# Designing a minibinder for a Campylobacter fetus methyltransferase

This site asks a binder to handle several kinds of chemistry at once: backbone groups along a strand, nonpolar patches on helices, and an acidic loop close to an arginine. The target is a class I SAM-dependent methyltransferase from Campylobacter fetus, possibly a single domain of it. All structures and binding outcomes here are computer predictions, not measurements.

Target sequence: MINDLIKASYDEVLYRSNSYNMTCIDRLYEVAKMHGLSPRNPDNARVLEIGCASGGNIMGQAINHPNSHFIGIDLSDEQVKIGKEAICSIGIKNIELITMDICDLISIYKDKLSFDYIIVHGVYSWVPNEVRAAILESSRELLDDDGVALN

Starting binder, 70 residues: LDERALQMLKDPNIRIIVLTYDEDGNPVYVLMLAYDDGIVYYIDADGNYREAPDEAFAEPLEPIIVRVRP

The predicted pose of the binder on its target:
Amino acid sequence: MINDLIKASYDEVLYRSNSYNMTCIDRLYEVAKMHGLSPRNPDNARVLEIGCASGGNIMGQAINHPNSHFIGIDLSDEQVKIGKEAICSIGIKNIELITMDICDLISIYKDKLSFDYIIVHGVYSWVPNEVRAAILESSRELLDDDGVALN
Amino acid sequence: LDERALQMLKDPNIRIIVLTYDEDGNPVYVLMLAYDDGIVYYIDADGNYREAPDEAFAEPLEPIIVRVRP
């Protein structure tokens, strides 16, 4: 009984920890810093998430970094709408979710906006080869100097 | 590692960090500096400069791409 409760609690924490570690800009900052690179401080950064769904990954990060700006894109208008409603209900001011085809990213943002962090969340392993290429090219074209992209 | 990510290393302003595993199965980070003529030039987890054929990175690795200043 006690051991089963401890095991269930441990399994839940491990699962949540793995989710956060993969897509947290504070983590990306630390990894880049430990390799002698000069990533932008997460407290004053521009962040793009590709495949944001309803924005669950970046919503908490936007709350924790109120001087940073977060943009999430997803192909699913239904997911984006759900996320916009949650953002509005909570009152988060520094995040925007946009229904967008990943393949349009470069044409929309090149020469207009660059990012200090680019996060690909749950998309890379599931998409066709052509979309995977667009994700990688978007990271190359849309990262600012010292920018970091997790693909 | 995706071939397109390897080709990005031909750009001198690109670095790639990958999570890989040592011979004991421990997770380690490697800093990839360049790719030319089938050879990856990188810094291993101990901070030592290494060169290896791209087959050493054939596994499906998730790249952390960093743009550095010129």

The binder's fifth strand initially pairs with the target's backbone from Asp146 to Asn151. Its helix lies against target Leu136 and Arg140, and its first two strands cover target Val31 and His35. Each variant is made from and compared with the reference, the best design so far. Replacements always refer to the binder.

## Arg140 and the adjoining loop

I14W is predicted to make a better binder. Ile14, on the binder's first strand, has no lasting contact with the target, whereas tryptophan reaches target Arg140 and Leu143. Its broad ring plausibly suits both the long arginine side chain and the nonpolar leucine. This variant becomes the reference.

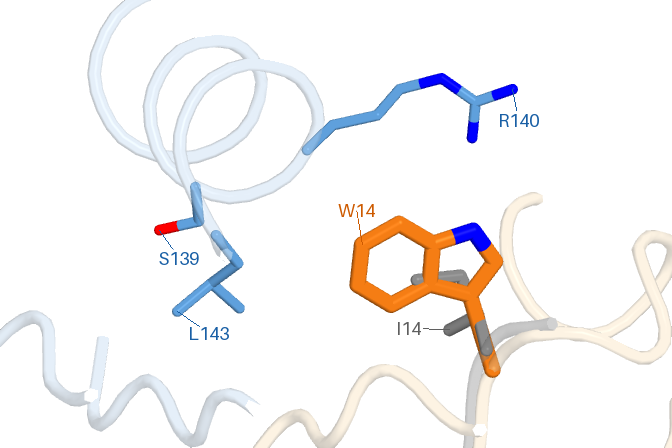
I14W near target Ser139, Arg140 and Leu143, with the old side chain gray, the new one orange and target residues blue. The close-ups each come from a single predicted structure, whose polar contacts are dashed; only those that persist from model to model count as bonds in the text.

M8W with V68K is flagged for a predicted loss of affinity. In the binder's helix, tryptophan keeps the methionine's contacts with target Leu136 and Arg140 and adds Ser139. Lys68, in the binder's tail, rests against target Leu37, which valine only grazes. Bulk or a charge beside leucine could be responsible, but the two are not separated. The reference stands.

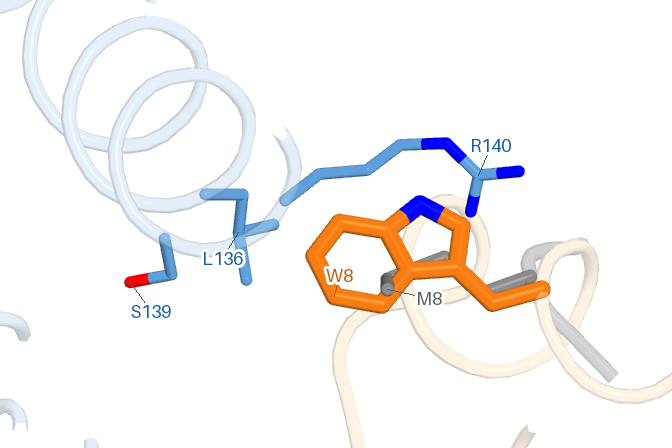
M8W beside target Leu136, Ser139 and Arg140.

R67Y pushes predicted binding sharply downward. Arg67, on the binder's fifth strand, hydrogen-bonds to the backbone of target Leu143 and forms a salt bridge with Asp145. Tyrosine loses both, along with the backbone bond to target Asp146. A rigid, uncharged ring seems poorly suited to this acidic loop, and it is dropped.

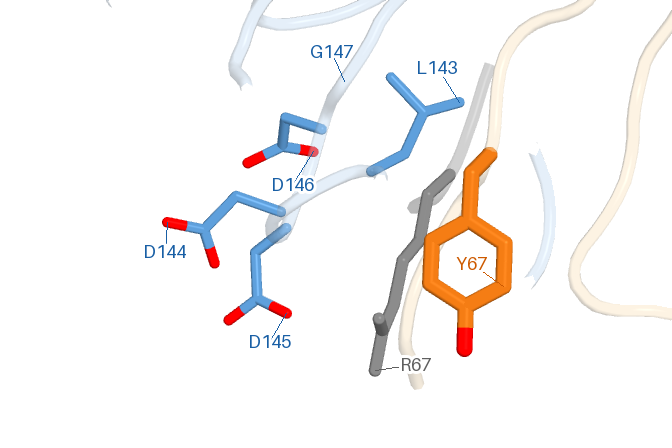
R67Y at the target loop from Leu143 to Gly147.

## The binder's sheet and paired strand

A34G is probably a neutral change for predicted binding. Neither residue engages the target from this spot on the binder's second strand, and alanine stays.

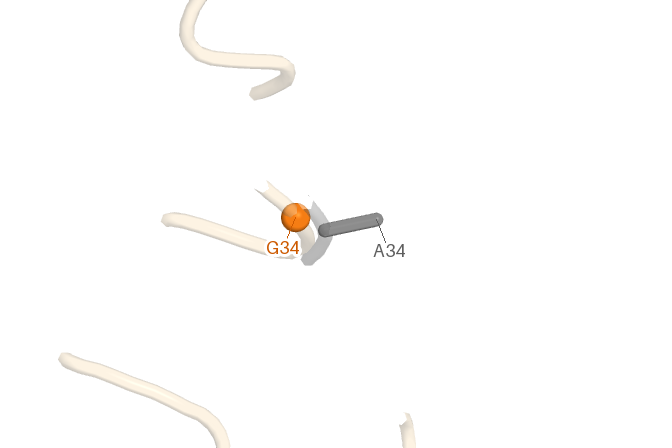
A34G, with no target residue close enough to draw.

V66M draws a flag for lower predicted affinity. Val66, on the binder's fifth strand, sits against target Leu37 and Val148. Methionine keeps these and extends to Ser38, Pro39 and Asp146, while binder Met8 loses target Leu136. The longer chain may shift the whole binder, so extra contact need not mean a better fit. Valine stays.

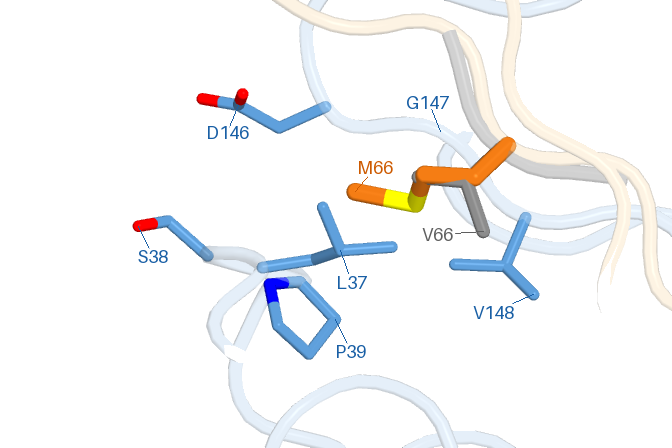
V66M near target Leu37, Pro39 and Val148, with the old binder laid onto the new pose.

N13R with R67K moves predicted binding upward. Asn13, in a binder loop, has no regular partner, but arginine there forms a salt bridge with target Asp145. Lys67 gives up its own position's bridge to that aspartate while keeping the hydrogen bond to the target's Leu143 backbone and the strand pairing. Binder Arg15 also gains contact with target Leu37. The two basic residues appear to share the work, though neither can be credited alone. Both enter the reference.

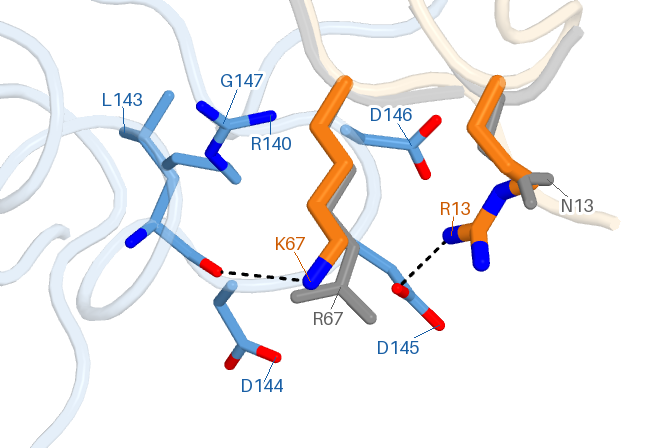
N13R and R67K near target Arg140, Leu143 and Asp145.

Y29L with K67F is predicted to make a much worse binder. On the binder's second strand, Leu29 still covers target Val31 and His35 but lacks tyrosine's hydrogen bond to Arg27. Phe67 cannot donate a side-chain hydrogen bond to target Leu143, and binder Arg13 loses its salt bridge. The resemblance to R67Y casts suspicion on position 67, without clearing Leu29. Neither is kept.

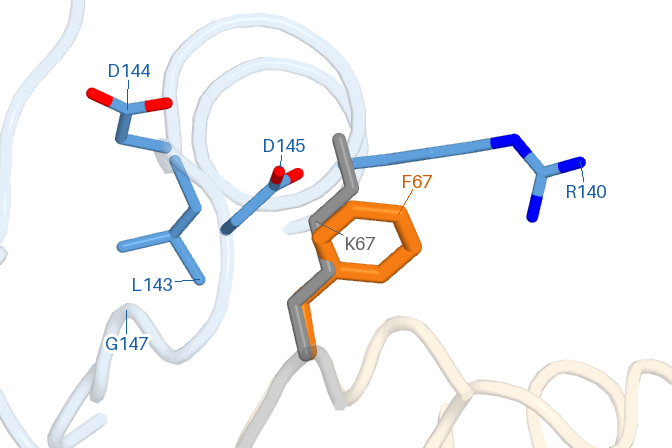
K67F near target Arg140, Leu143 and Asp145.

## Contacts around Arg140, His35 and Asp145

W14I raises a flag for a predicted affinity loss. Restoring isoleucine removes this position's contacts with target Arg140 and Leu143, supporting the idea that the large ring bridges a gap. Tryptophan stays.

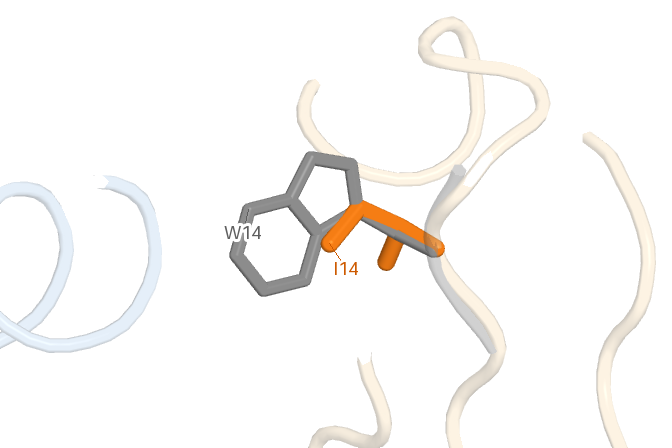
W14I, with the old binder laid onto the new pose and no target residue near enough to draw.

Y29F leaves predicted binding essentially where it is. Phenylalanine covers target Val31 and His35 as tyrosine does, so the lost hydrogen bond to target Arg27 appears dispensable. The reference keeps tyrosine.

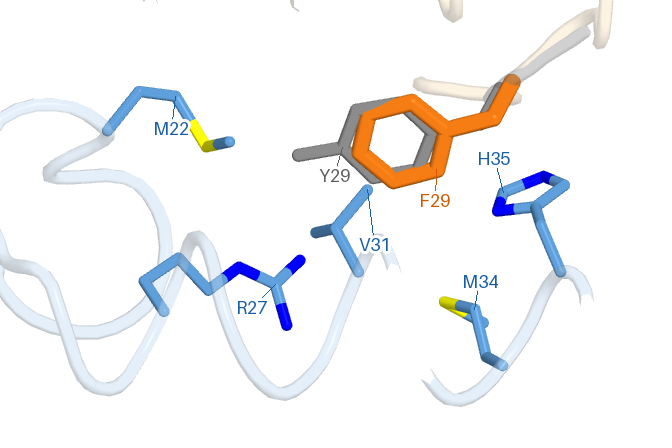
Y29F near target Arg27, Val31 and His35.

R69A is probably neutral, according to the prediction. Arg69, in the binder's tail, forms salt bridges with target Asp145 and Asp146. Alanine loses them but touches Asp145 and bonds to Asp146 through its backbone. Charge pairs on a tail may contribute little because water competes for them. The reference is unchanged.

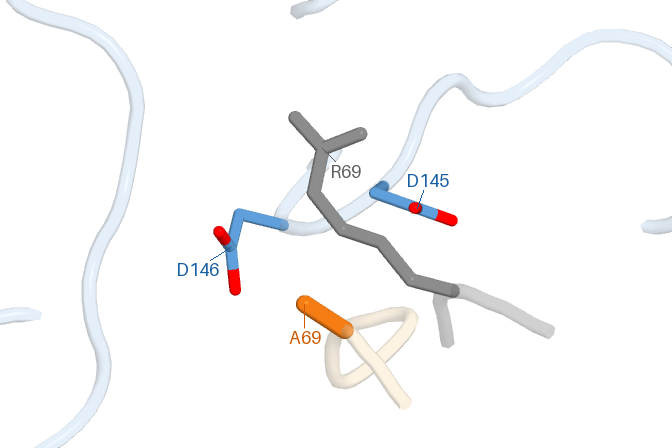
R69A beside target Asp145 and Asp146.

I17K is flagged for a large predicted loss of affinity. Ile17, on the binder's first strand, lies against target Val31 and His35. With lysine, the complex cannot be modelled reliably, so there are no new contacts to interpret. Burying a charge against this largely nonpolar patch is a likely cause. Isoleucine stays.

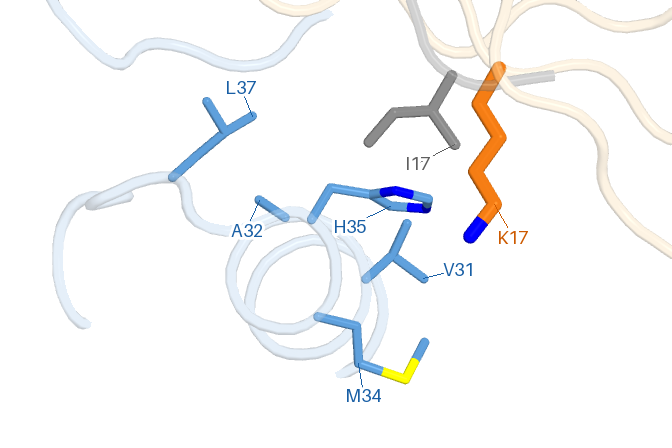
I17K near target Val31, Met34, His35 and Leu37.

## The Tyr124 and Leu136 side of the site

D2W sends predicted binding downward. Asp2, near the binder's amino terminus, hydrogen-bonds to target Tyr124, while tryptophan finds no lasting partner. Binder Arg4 also loses its bond to target Asn129, suggesting that the small polar residue helps seat this end of the helix. The replacement is dropped.

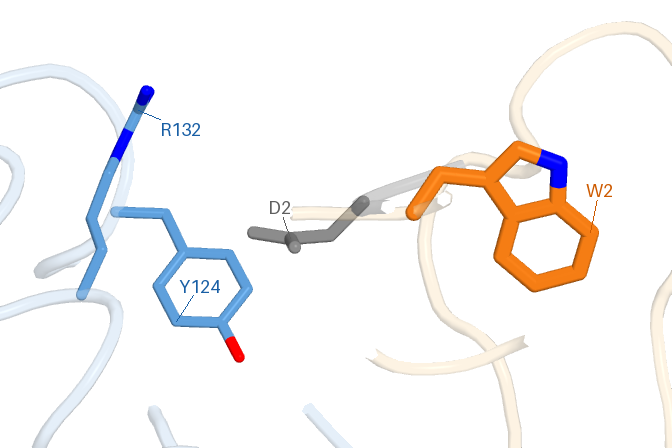
D2W near target Tyr124 and Arg132.

I65M with K67L is expected to give a far weaker binder. Met65 preserves the fifth strand's backbone pairing with target Ala149 and adds side-chain contact with Leu136, Ala149 and Asn151. Leu67 touches target Leu143 but cannot hydrogen-bond to its backbone, and binder Arg13 again loses Asp145. This fits a need for a basic donor at 67, although Met65 may contribute. Both are discarded.

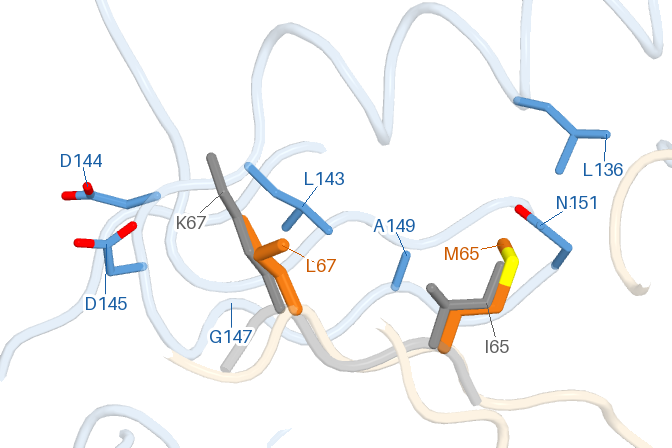
I65M and K67L near target Leu136, Leu143, Ala149 and Asn151.

M8L with W14F carries a flag for reduced predicted affinity. Both smaller side chains still meet target Arg140, but Leu8 loses target Leu136 and Phe14 loses Leu143. Binder Arg13 also trades its salt bridge for an approach to the like-charged target Arg140. This pair alone cannot assign the loss, and the reference stands.

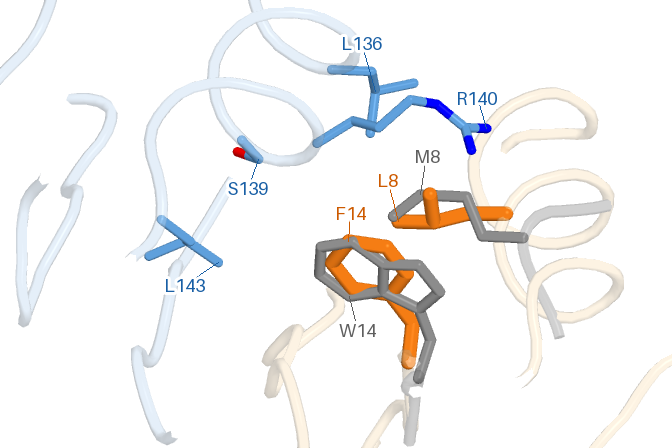
M8L and W14F near target Leu136, Arg140 and Leu143.

L19S basically takes predicted binding nowhere. This position on the binder's first strand holds no sustained target contact with either side chain, and leucine stays.

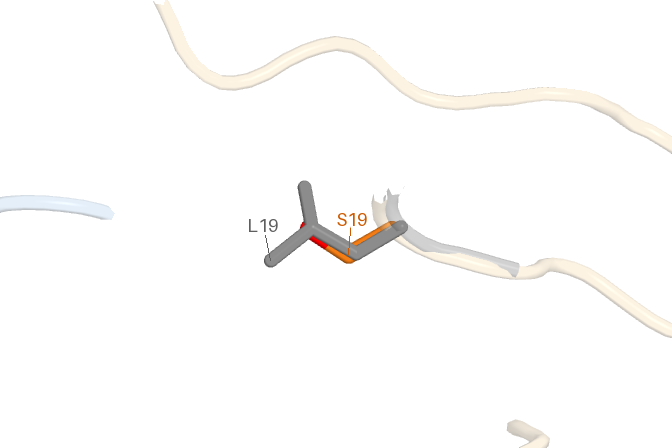
L19S, with the old binder laid onto the new pose and no target residue within drawing range.

## The strand at Asn151 and the binder's helix

P63V is predicted to yield a better binder. Both residues pair with the backbone of target Asn151, and binder Trp14 actually loses contact with target Leu143, so the contacts do not explain the gain. Valine's greater preference for strands may steady the binder's edge. This variant becomes the reference.

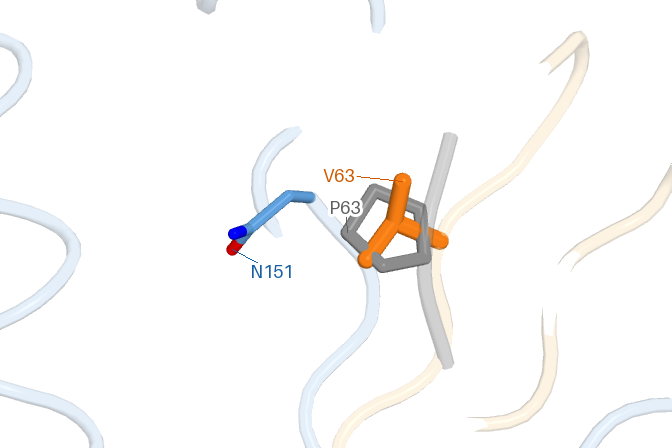
P63V beside target Asn151.

M8L with D46N is flagged as making little difference to predicted affinity. Leu8 keeps target Arg140 but loses Leu136, while binder Trp14 regains target Leu143. Position 46, in a binder loop, is free of the target either way. Tolerance of leucine here points toward W14F as the cause of the earlier paired loss. Neither replacement is adopted.

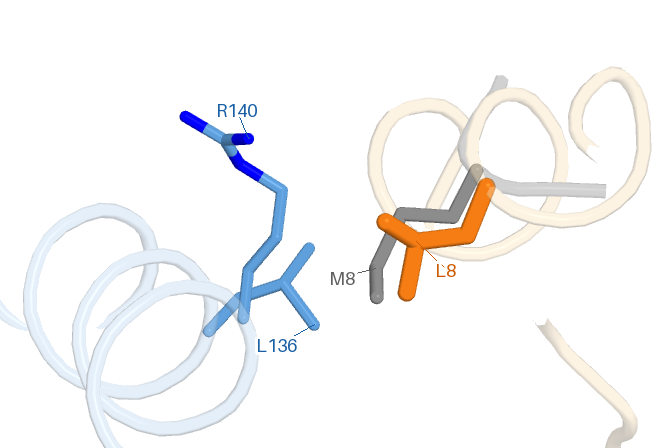
M8L beside target Leu136 and Arg140.

A5S with M8L holds predicted binding roughly level. In the binder's helix, Ala5 only brushes target Leu136, and serine brushes Tyr124 as well. This time Leu8 keeps target Leu136 and loses Arg140, suggesting that leucine reaches either partner where methionine spans both, at little cost. The reference stands.

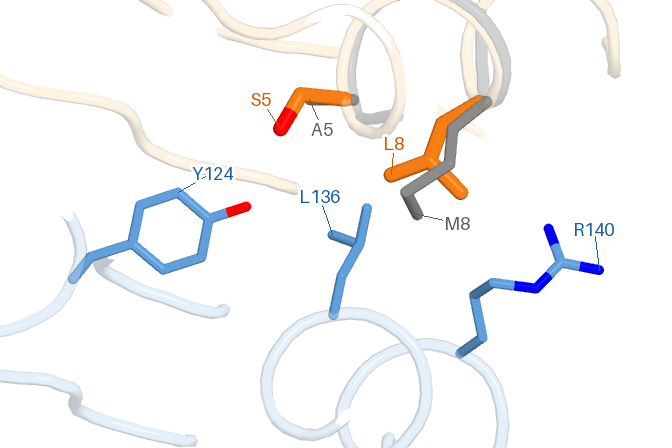
A5S and M8L near target Tyr124, Leu136 and Arg140, with the old binder laid onto the new pose.

V63I with R69M is predicted to make a worse binder. Ile63 keeps the backbone bond to target Asn151. Met69 stays against target Asp145 and Asp146 without the salt bridges, and binder Arg15 loses target Leu37. Since R69A also removes those bridges, their loss seems an insufficient explanation. Either the added bulk at 63 or methionine beside the acids could matter, and neither is kept.

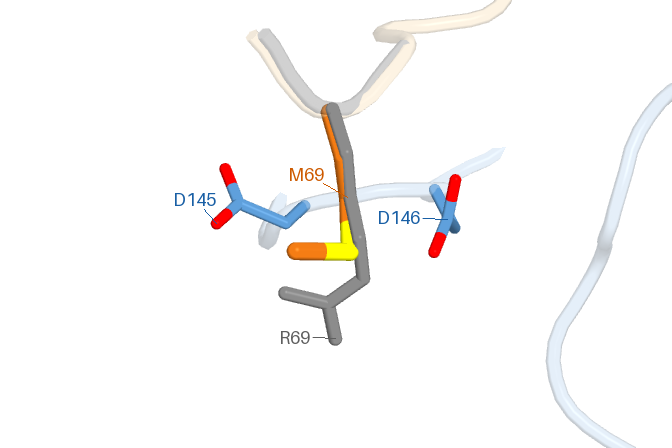
R69M beside target Asp145 and Asp146.

## What the target asks of a binder

The best design carries N13R, I14W, P63V and R67K. It is predicted to bind far better than the starting design, with a confidently modelled interface.

Final binder: LDERALQMLKDPRWRIIVLTYDEDGNPVYVLMLAYDDGIVYYIDADGNYREAPDEAFAEPLEVIIVKVRP

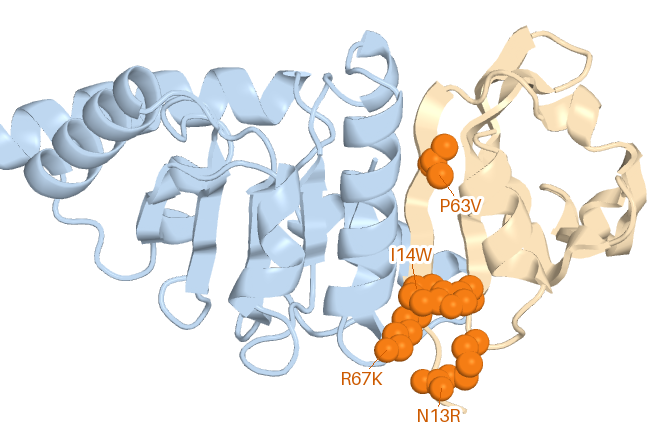
The final complex, with the target pale blue, the binder pale orange and side chains that differ from the start as orange spheres.

The predictions favor a binder strand at positions 63 to 67 paired with the target's backbone, with valine at 63 and a compact valine at 66 against target Leu37 and Val148. Position 67 appears to need a long, basic side chain that bonds to the target's Leu143 backbone. Lysine there does best alongside binder Arg13, which pairs with target Asp145.

Around that strand, they favor tryptophan at 14 against target Arg140, and nonpolar cover for target Val31 and His35 from isoleucine at 17 and tyrosine or phenylalanine at 29. Methionine or leucine serves at 8, and aspartate suits position 2 beside target Tyr124. Binder positions 19 and 34 and the charge at 69 appear less important.

The clearest things to avoid are lysine at 17 and aromatic or nonpolar residues at 67. Extra bulk at 2 or 66, or a return to isoleucine at 14, is also predicted to weaken binding.